Client: The target is acylphosphatase from Desulfovibrionaceae: MIRSYHCVVTGKVQGVFFRAWVSDQAAALKLGGWTRNLDEGKVEVLMQGDETNIAEMRTRLLVGPPLSQVKDLKCEWIDYDTEHKAFEIR

The starting nanobody, numbered sequentially, is: EVQLVESGGGVVQPGGSLRLSCAASGFFSSSLAMYWYRQAAGIERELIAAITRGGIAIYVDSVKGRFTISRDNSENTMYLQMNSLRAEDTGLYYCARDGPFGSDSLSDLEASFSWGQGTLVTVSS

Predicted complex (target, then binder):
């Protein structure tokens, strides 16, 4: 089990290049994991890596990329069954 | 316990400038992200700017290019320089600081923040 930070982003976050932006930010912060669209217009983000860089990413997620409107961000630490060395869009 | 106190609010004309301060006291960690929120009458508090743990300034679209967030070298005061103010910038401005990172599995991030009491900015038309 790999300790991972799991976030669900709510708001105007689909159709605004959100996942591409998350991937770019995560790569710059040397984070592994993935991001995907969920039902009801939400975005899911799983992050693995240095805790300081995960905290940095969390703050960036509160603002989001241009044209997005992040209304809520819910995050928790979880035990995850897969290690991700790179960050992928699913 | 940390206490955050905003100051610098006031009445300005459209196009004017104002500099807000957020002074922190008590137990304080300079490594935590800090935030500016604003609340106009009749709507929910909204995030407008943040300075991240790594010192990176980030802004929502509506204030980008007009507002500048910064942190004092003393690490106890955060600032918001507001330029080209508009009537829609009127509101109560709050500073906030991250809560402890690595909390339990179900958390509301904003509920975990330390919050100031707000300073009023009025942009008169």
């Amino acid at each position: 089990m790999i300790r991972s930070y799991h976030c669900v982003v709510t708001g105007k976050v689909q159709g605004v290049f959100f996942r591409a932006w998350v991937s770019d930010q995560a790569a710059a912060l040397k984070l592994g994991g993935w991001t995907r669209n969920l039902d009801e217009g939400k975005v899911e983000v799983l992050m693995q890596g240095d805790e300081t860089n995960i905290a940095e990413m969390r703050t960036r997620l509160l603002v989001g990329p241009p044209l997005s409107q992040v209304k809520d961000l819910k995050c928790e630490w979880i035990d995850y069954d897969t290690e991700h060395k790179a960050f992928e869009i699913r | 316990e940390v206490q955050l106190v905003e100051s610098g609010g006031g009445v300005v004309q459209p196009g004017g400038s104002l500099r807000l301060s957020c002074a922190a006291s008590g137990f304080f960690s300079s490594s935590l992200a800090m935030y500016w929120y604003r609340q106009a009458a009749g709507i929910e508090r909204e995030l407008i700017a943040a300075i991240t743990r790594g010192g990176i300034a980030i802004y929502v679209d509506s204030v980008k290019g007009r507002f500048t967030i910064s942190r004092d070298n003393s690490e106890n005061t955060m600032y918001l320089q507001m330029n080209s103010l508009r009537a829609e910038d009127t509101g109560l401005y709050y500073c906030a600081r991250d809560g402890p990172f690595g909390s339990d599995s179900l958390s509301d991030l904003e509920a975990s923040f330390s919050w100031g009491q707000g300073t009023l900015v009025t942009v008169s038309s």

Consultant: All structures and binding outcomes here are computed predictions, not laboratory measurements.

Client: What does L106V, in the binder's CDR3, do?

Consultant: Predicted binding is essentially unchanged. Leu106 only grazes the target's Glu76, while the shorter, branched valine rests against it. That closer contact brings no evident benefit, so the starting design remains the incumbent.

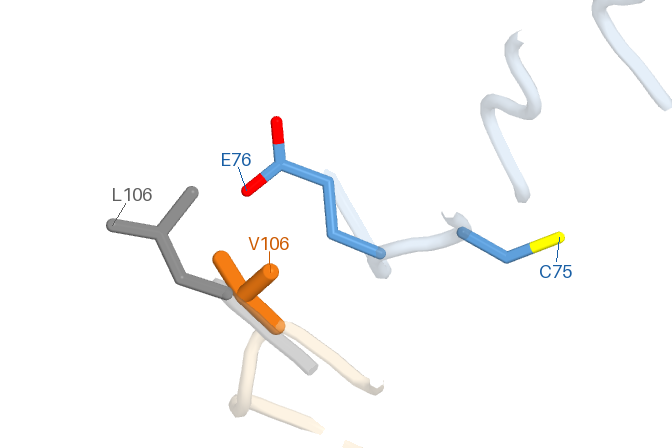
L106V beside target Cys75 and Glu76, with the old side chain gray, the new one orange and target residues blue. The close-ups each come from a single predicted structure, whose polar contacts are dashed; the text follows the consensus of the predictions, so the two can differ.

Client: What about Y35D in CDR1?

Consultant: This change is predicted to diminish binding sharply. Tyr35 hydrogen-bonds to the target's Thr59 and lies against both Thr59 and Leu62 on a helix. With aspartate, no reliable binding arrangement emerges. A short, charged side chain probably suits this partly hydrophobic surface poorly.

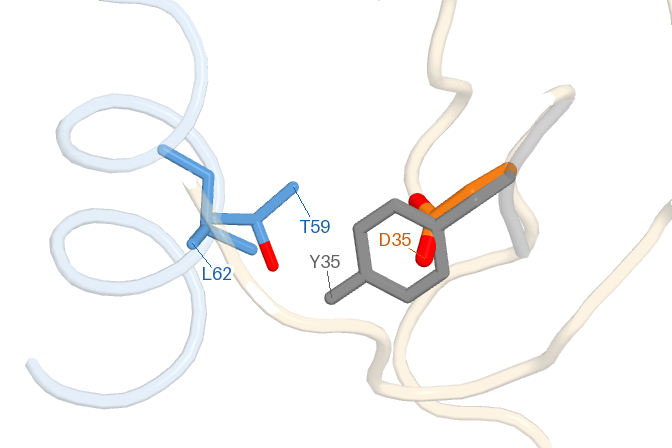
Y35D laid onto the earlier design's pose, with target Thr59 and Leu62.

Client: And A33N, in the same loop?

Consultant: It is predicted to diminish binding greatly. Ala33 sits against the target's Thr59, and the asparagine variant cannot be placed on the target with confidence. The likely reason is that a space suited to a methyl group cannot take a larger, polar amide.

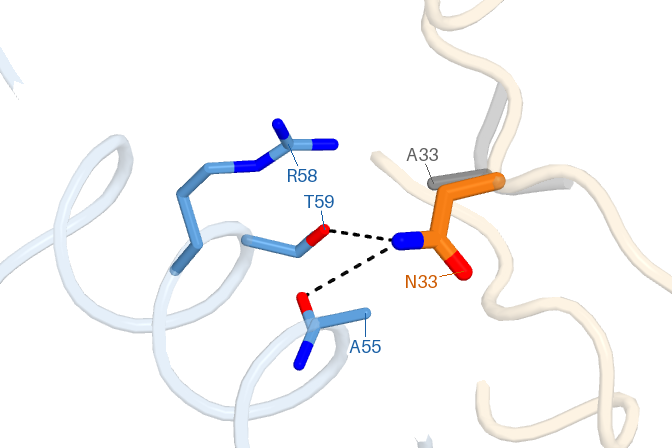
A33N with target Ala55, Arg58 and Thr59.

Client: How does I58Y in CDR2 fare?

Consultant: Binding is predicted to diminish. Ile58 touches the target's Thr59 and Val63. Tyrosine keeps Val63, leans on target Arg60, and hydrogen-bonds to Arg60 and Glu56. Elsewhere, the binder's Leu47, Leu106 and Leu109 gain contacts, but its Tyr35 stops packing against Thr59 and its Gly54 loses a backbone hydrogen bond to Glu56. The larger ring may shift the fit along the helix at a cost the new bonds do not repay.

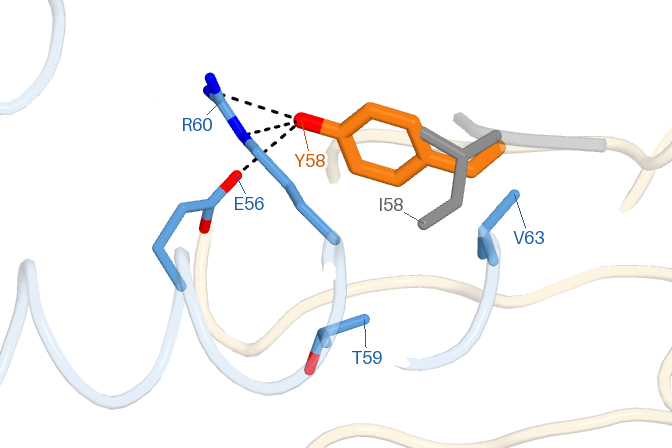
I58Y among target Glu56, Thr59, Arg60 and Val63.

Client: What happens with L106Y in CDR3?

Consultant: The variant is predicted to bind about as well as the incumbent. Where leucine just brushes the target's Glu76, tyrosine spreads over strand residues Val8, Lys74 and Glu76 and makes a backbone hydrogen bond to Glu76. Binder Leu47 gains target Val63, while binder Ile58 loses Thr59. The wider coverage gives no net advantage, so leucine stays.

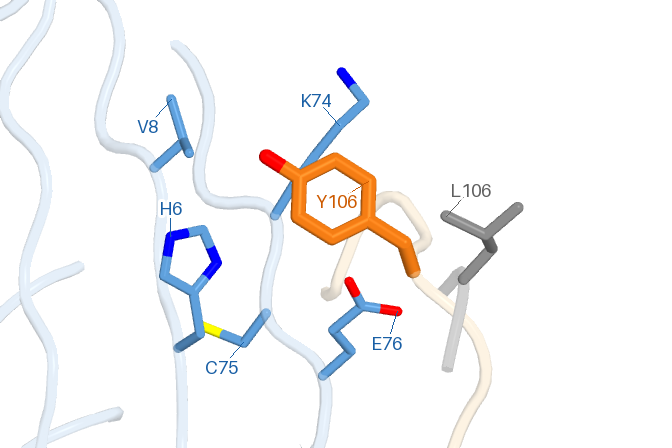
L106Y with target His6, Val8, Lys74, Cys75 and Glu76.

Client: And T52Y in the binder's CDR2?

Consultant: Tyrosine here is predicted to diminish binding severely. The binder's Thr52 hydrogen-bonds to target Glu56 and nestles against Glu56 and Thr59. The variant has no dependable pose, which suggests that a large ring cannot fit where the compact threonine does, even though both carry a hydroxyl.

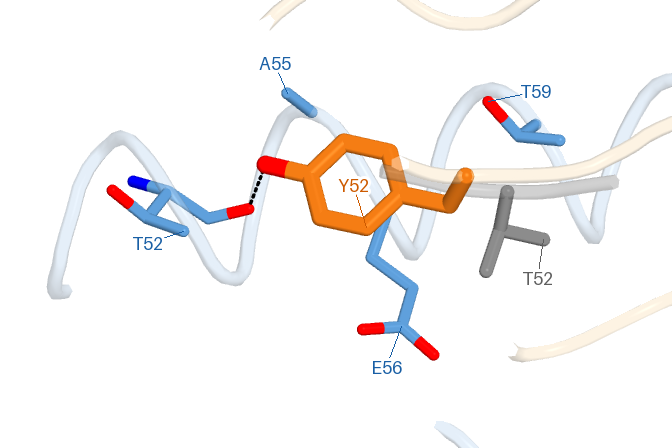
The binder's T52Y, with the target's own Thr52, Ala55, Glu56 and Thr59.

Client: What does S103W do in CDR3?

Consultant: It leaves predicted binding about level. Ser103 scarcely reaches the target's Trp77. Tryptophan lies against target Arg58 instead, but the binder's Phe101 loses contact with target Ile54. The gain and loss may cancel, and the starting design is still the incumbent.

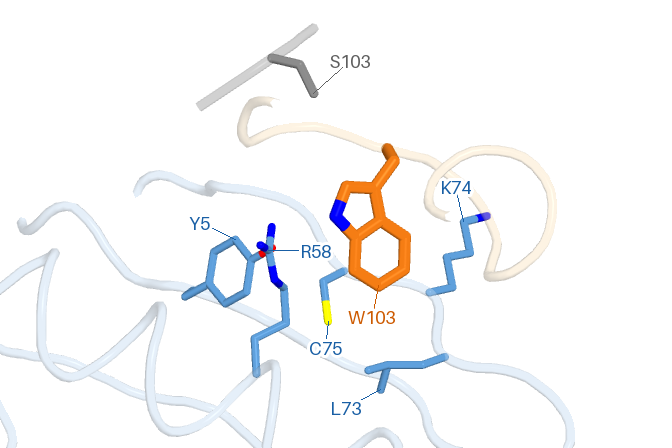
S103W with the old binder laid onto the new pose, near target Tyr5, Arg58 and Leu73 to Cys75.

Client: What about F101L, also in CDR3?

Consultant: This change is predicted to boost binding greatly, and the variant becomes the incumbent. Phe101 occupies a pocket between helix and strands, lined by the target's Tyr5, Glu51, Ile54, Ala55, Arg58 and Trp77. Leucine touches the same residues and adds a backbone hydrogen bond to Trp77. The backbones of the binder's Gly99 and Pro100 also gain hydrogen bonds to Arg58. Probably the smaller side chain still fills the pocket while letting the loop settle where its carbonyls can meet the arginine.

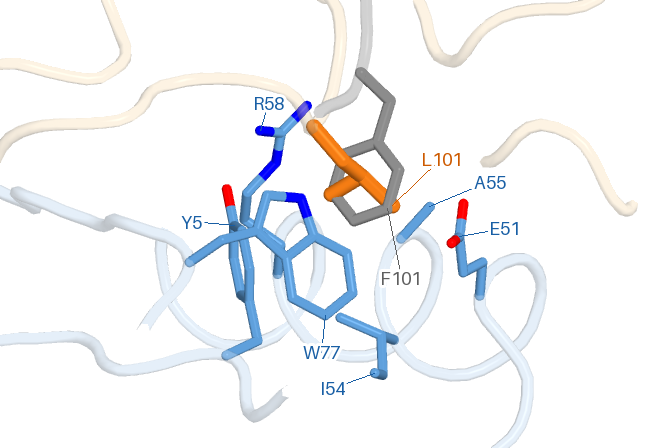
F101L among target Tyr5, Glu51, Ile54, Ala55, Arg58 and Trp77.

Client: With Leu101 carried forward, how does the neighboring G102P fare?

Consultant: It is predicted to diminish binding sharply. Gly102 has only a glancing contact with the target's Trp77. Proline makes a backbone hydrogen bond there, but binder Gly99 and Pro100 both lose theirs to target Arg58. Glycine allows backbone angles that proline forbids, so the loop may be forced out of its preferred shape.

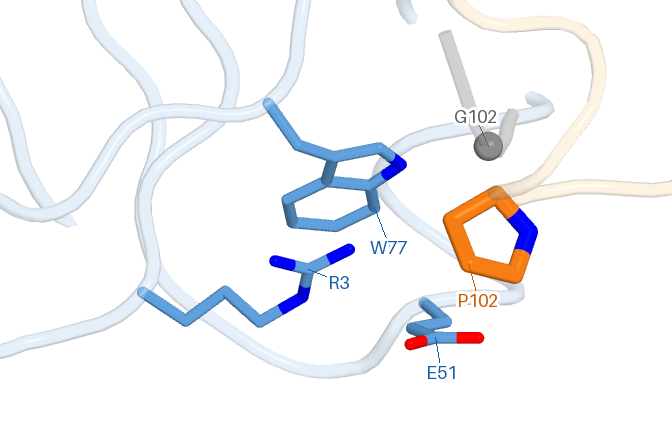
G102P with target Arg3, Glu51 and Trp77.

Client: And Y35I in CDR1?

Consultant: Isoleucine is predicted to diminish binding. Tyrosine's hydrogen bond and packing with target Thr59 disappear, leaving only a faint contact with Leu62. Taken with the aspartate variant, this suggests that hydrophobicity alone is not enough, and that the position benefits from tyrosine's reach and hydroxyl.

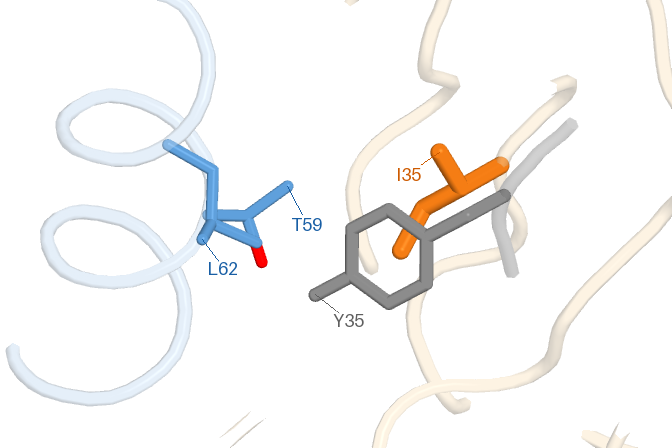
Y35I beside target Thr59 and Leu62.

Client: What does F113M in CDR3 do?

Consultant: Predicted binding hardly moves, and phenylalanine stays. In the incumbent, Phe113 rests on the target's Leu62, whereas methionine makes no lasting target contact. This particular contact with Leu62 therefore seems dispensable.

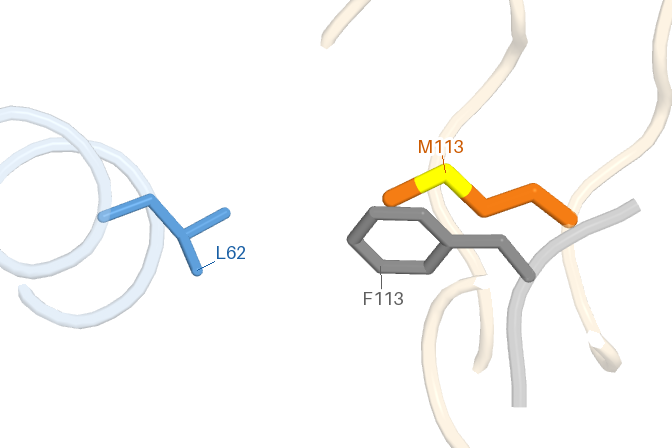
F113M beside target Leu62.

Client: How about L106T?

Consultant: No appreciable difference in binding is predicted. In this incumbent, Leu106 lies along the target's Lys74, Cys75 and Glu76, with a backbone hydrogen bond to Glu76. Threonine merely skims Lys74. The contacts do not explain why that loss costs so little, though valine and tyrosine are tolerated too. Leucine is retained.

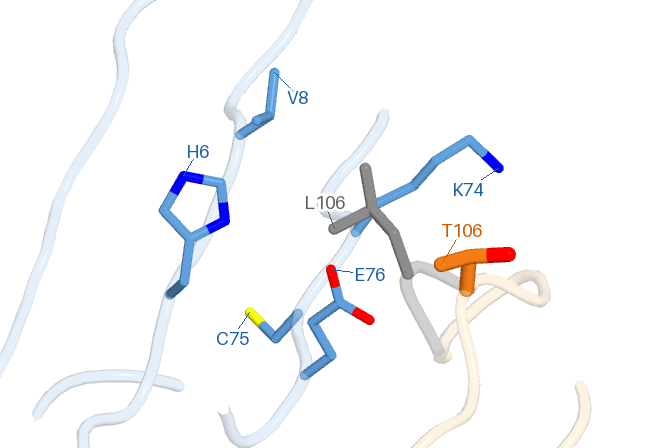
L106T with target His6, Val8, Lys74, Cys75 and Glu76.

Client: What happens with G54R in CDR2?

Consultant: Arginine is predicted to boost binding, making this variant the incumbent. Gly54 only just meets the target's Glu56. Arg54 lies against target Leu29 and Glu56, hydrogen-bonds to Asn53, and makes a backbone hydrogen bond to Glu56. Its long chain offers packing surface and its tip offers hydrogen-bond donors, which apparently outweigh any repulsion from the target's nearby Arg60.

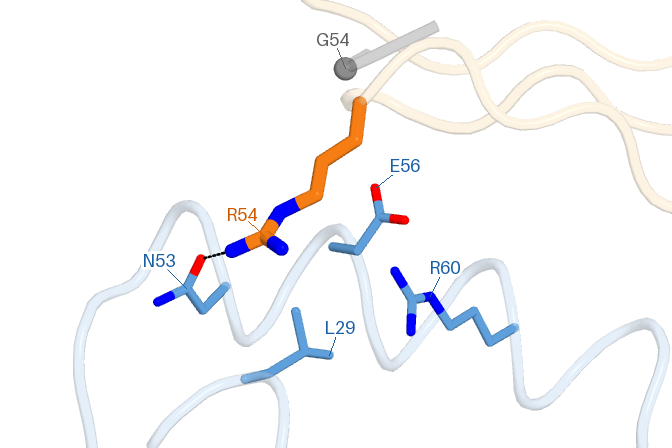
G54R among target Leu29, Asn53, Glu56 and Arg60.

Client: With Arg54 and Leu101 in place, what does D108G in CDR3 do?

Consultant: The predicted effect on binding is neutral, so aspartate stays. Asp108 touches the target's Lys74 and forms a salt bridge with it, but also sits near the like-charged target Asp72. Glycine has no persistent contact. Removing an attraction and a repulsion together may leave the balance even.

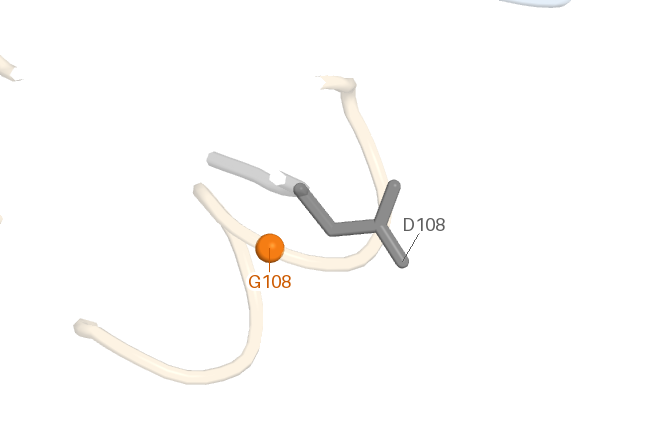
D108G with the old binder laid onto the new pose and no target residue close enough to draw.

Client: And G99P, in the same loop?

Consultant: Binding is predicted to diminish. Proline keeps glycine's backbone hydrogen bond to target Arg58, but the binder's adjacent Pro100 loses its own. In CDR2, Arg53 loses a backbone hydrogen bond to target Glu56 and Arg54 leaves target Leu29, although Ile58 gains target Arg60. Consecutive prolines may stiffen CDR3 enough to disturb the fit of both loops.

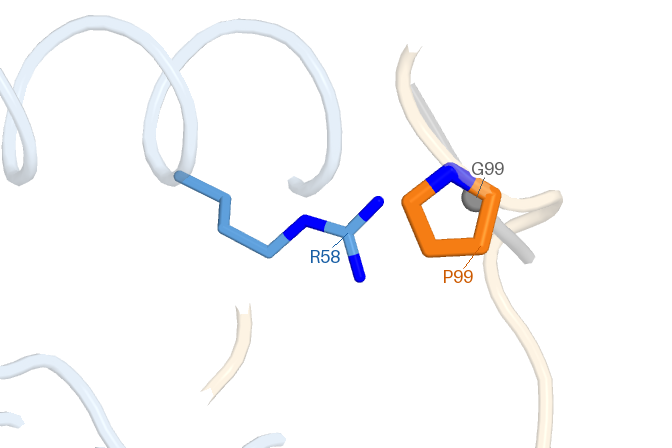
G99P beside target Arg58.

Client: How does S103M fare?

Consultant: Predicted binding holds steady, and serine stays. Ser103 now shares a backbone-to-backbone hydrogen bond with the target's Trp77. Methionine preserves it and adds contact with target Cys75. Since tryptophan is also neutral here, the side chain seems to matter little.

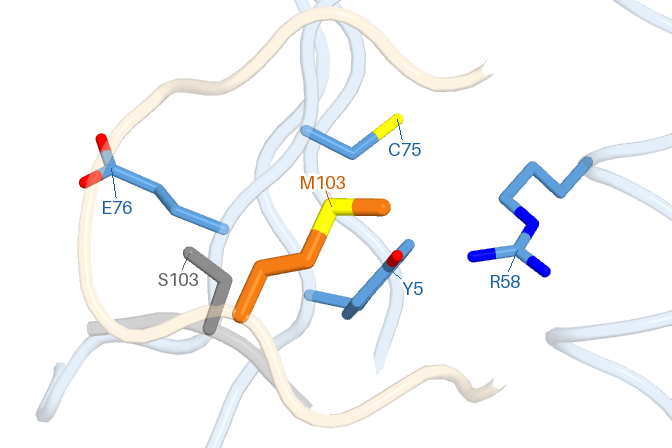
S103M with target Tyr5, Arg58, Cys75 and Glu76.

Client: What about L101W?

Consultant: This change is predicted to diminish binding greatly. Tryptophan retains most of leucine's pocket contacts and hydrogen-bonds to the target's Glu51. However, Leu101's backbone hydrogen bond, which in this incumbent goes to target Tyr5, is lost, as are those from binder Gly99 and Pro100 to target Arg58. As with phenylalanine, a bulky ring seems to keep the loop from seating closely.

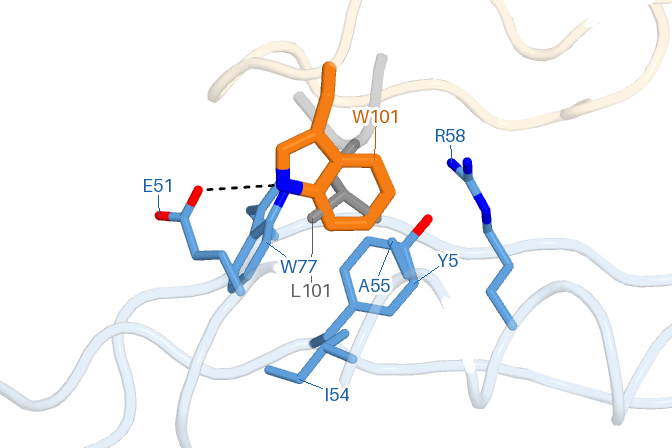
L101W among target Tyr5, Glu51, Ile54, Ala55, Arg58 and Trp77.

Client: And L101K?

Consultant: Lysine is predicted to diminish binding severely. It holds none of leucine's pocket contacts steadily, and binder Gly99 and Pro100 again lose their bonds to target Arg58. Burying a positive charge in a largely hydrophobic pocket beside an arginine is probably too costly.

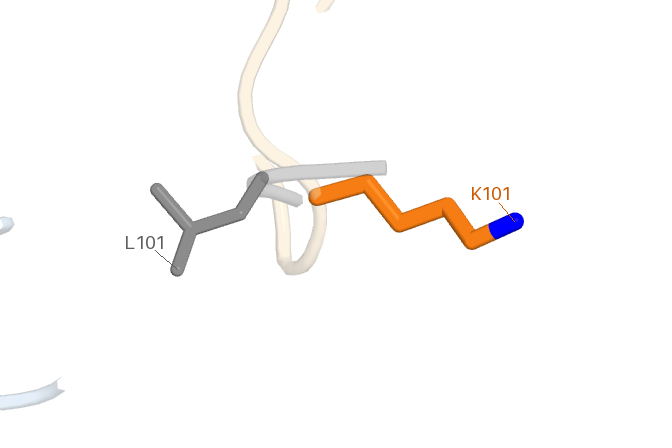
L101K with the old binder laid onto the new pose and no target residue close enough to draw.

Client: Which design is best overall?

Consultant: The incumbent carrying F101L and G54R, changes that together are predicted to boost binding greatly over the start. Its sequence is: EVQLVESGGGVVQPGGSLRLSCAASGFFSSSLAMYWYRQAAGIERELIAAITRRGIAIYVDSVKGRFTISRDNSENTMYLQMNSLRAEDTGLYYCARDGPLGSDSLSDLEASFSWGQGTLVTVSS

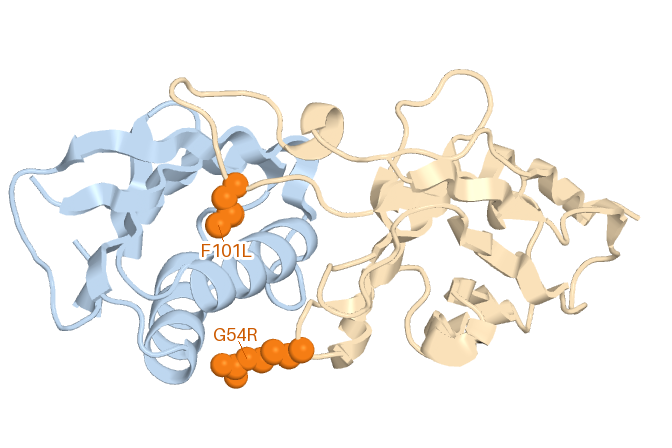
The whole final complex, with the target pale blue, the binder pale orange and the side chains changed by G54R and F101L as orange spheres.

Client: So what does this target want from a binder?

Consultant: The predictions favor a medium-sized, aliphatic side chain at binder position 101, in the pocket bounded by target Tyr5, Ile54 and Trp77. Leucine does far better there than aromatic rings or lysine. They also favor keeping binder Gly99 and Gly102 over proline, apparently so that the loop's backbone can hydrogen-bond to target Arg58, which also forms a salt bridge with binder Asp98.

Along the target helix from Asn53 to Val63, the preferred binder residues are a small Ala33, a hydrogen-bonding aromatic Tyr35, a compact polar Thr52, a long Arg54 and an aliphatic Ile58. The predictions argue against extra bulk at 33, 52 or 58, and against shorter side chains at 35.

Along the target strand from Leu73 to Trp77, the binder's Ser103, Ser107 and Leu109 pair backbone to backbone, and the changes tried at 103, 106 and 108 make little difference, as does the one at 113. Added contacts alone are a poor guide: the predictions favor side chains that fit without displacing the backbone hydrogen bonds around them.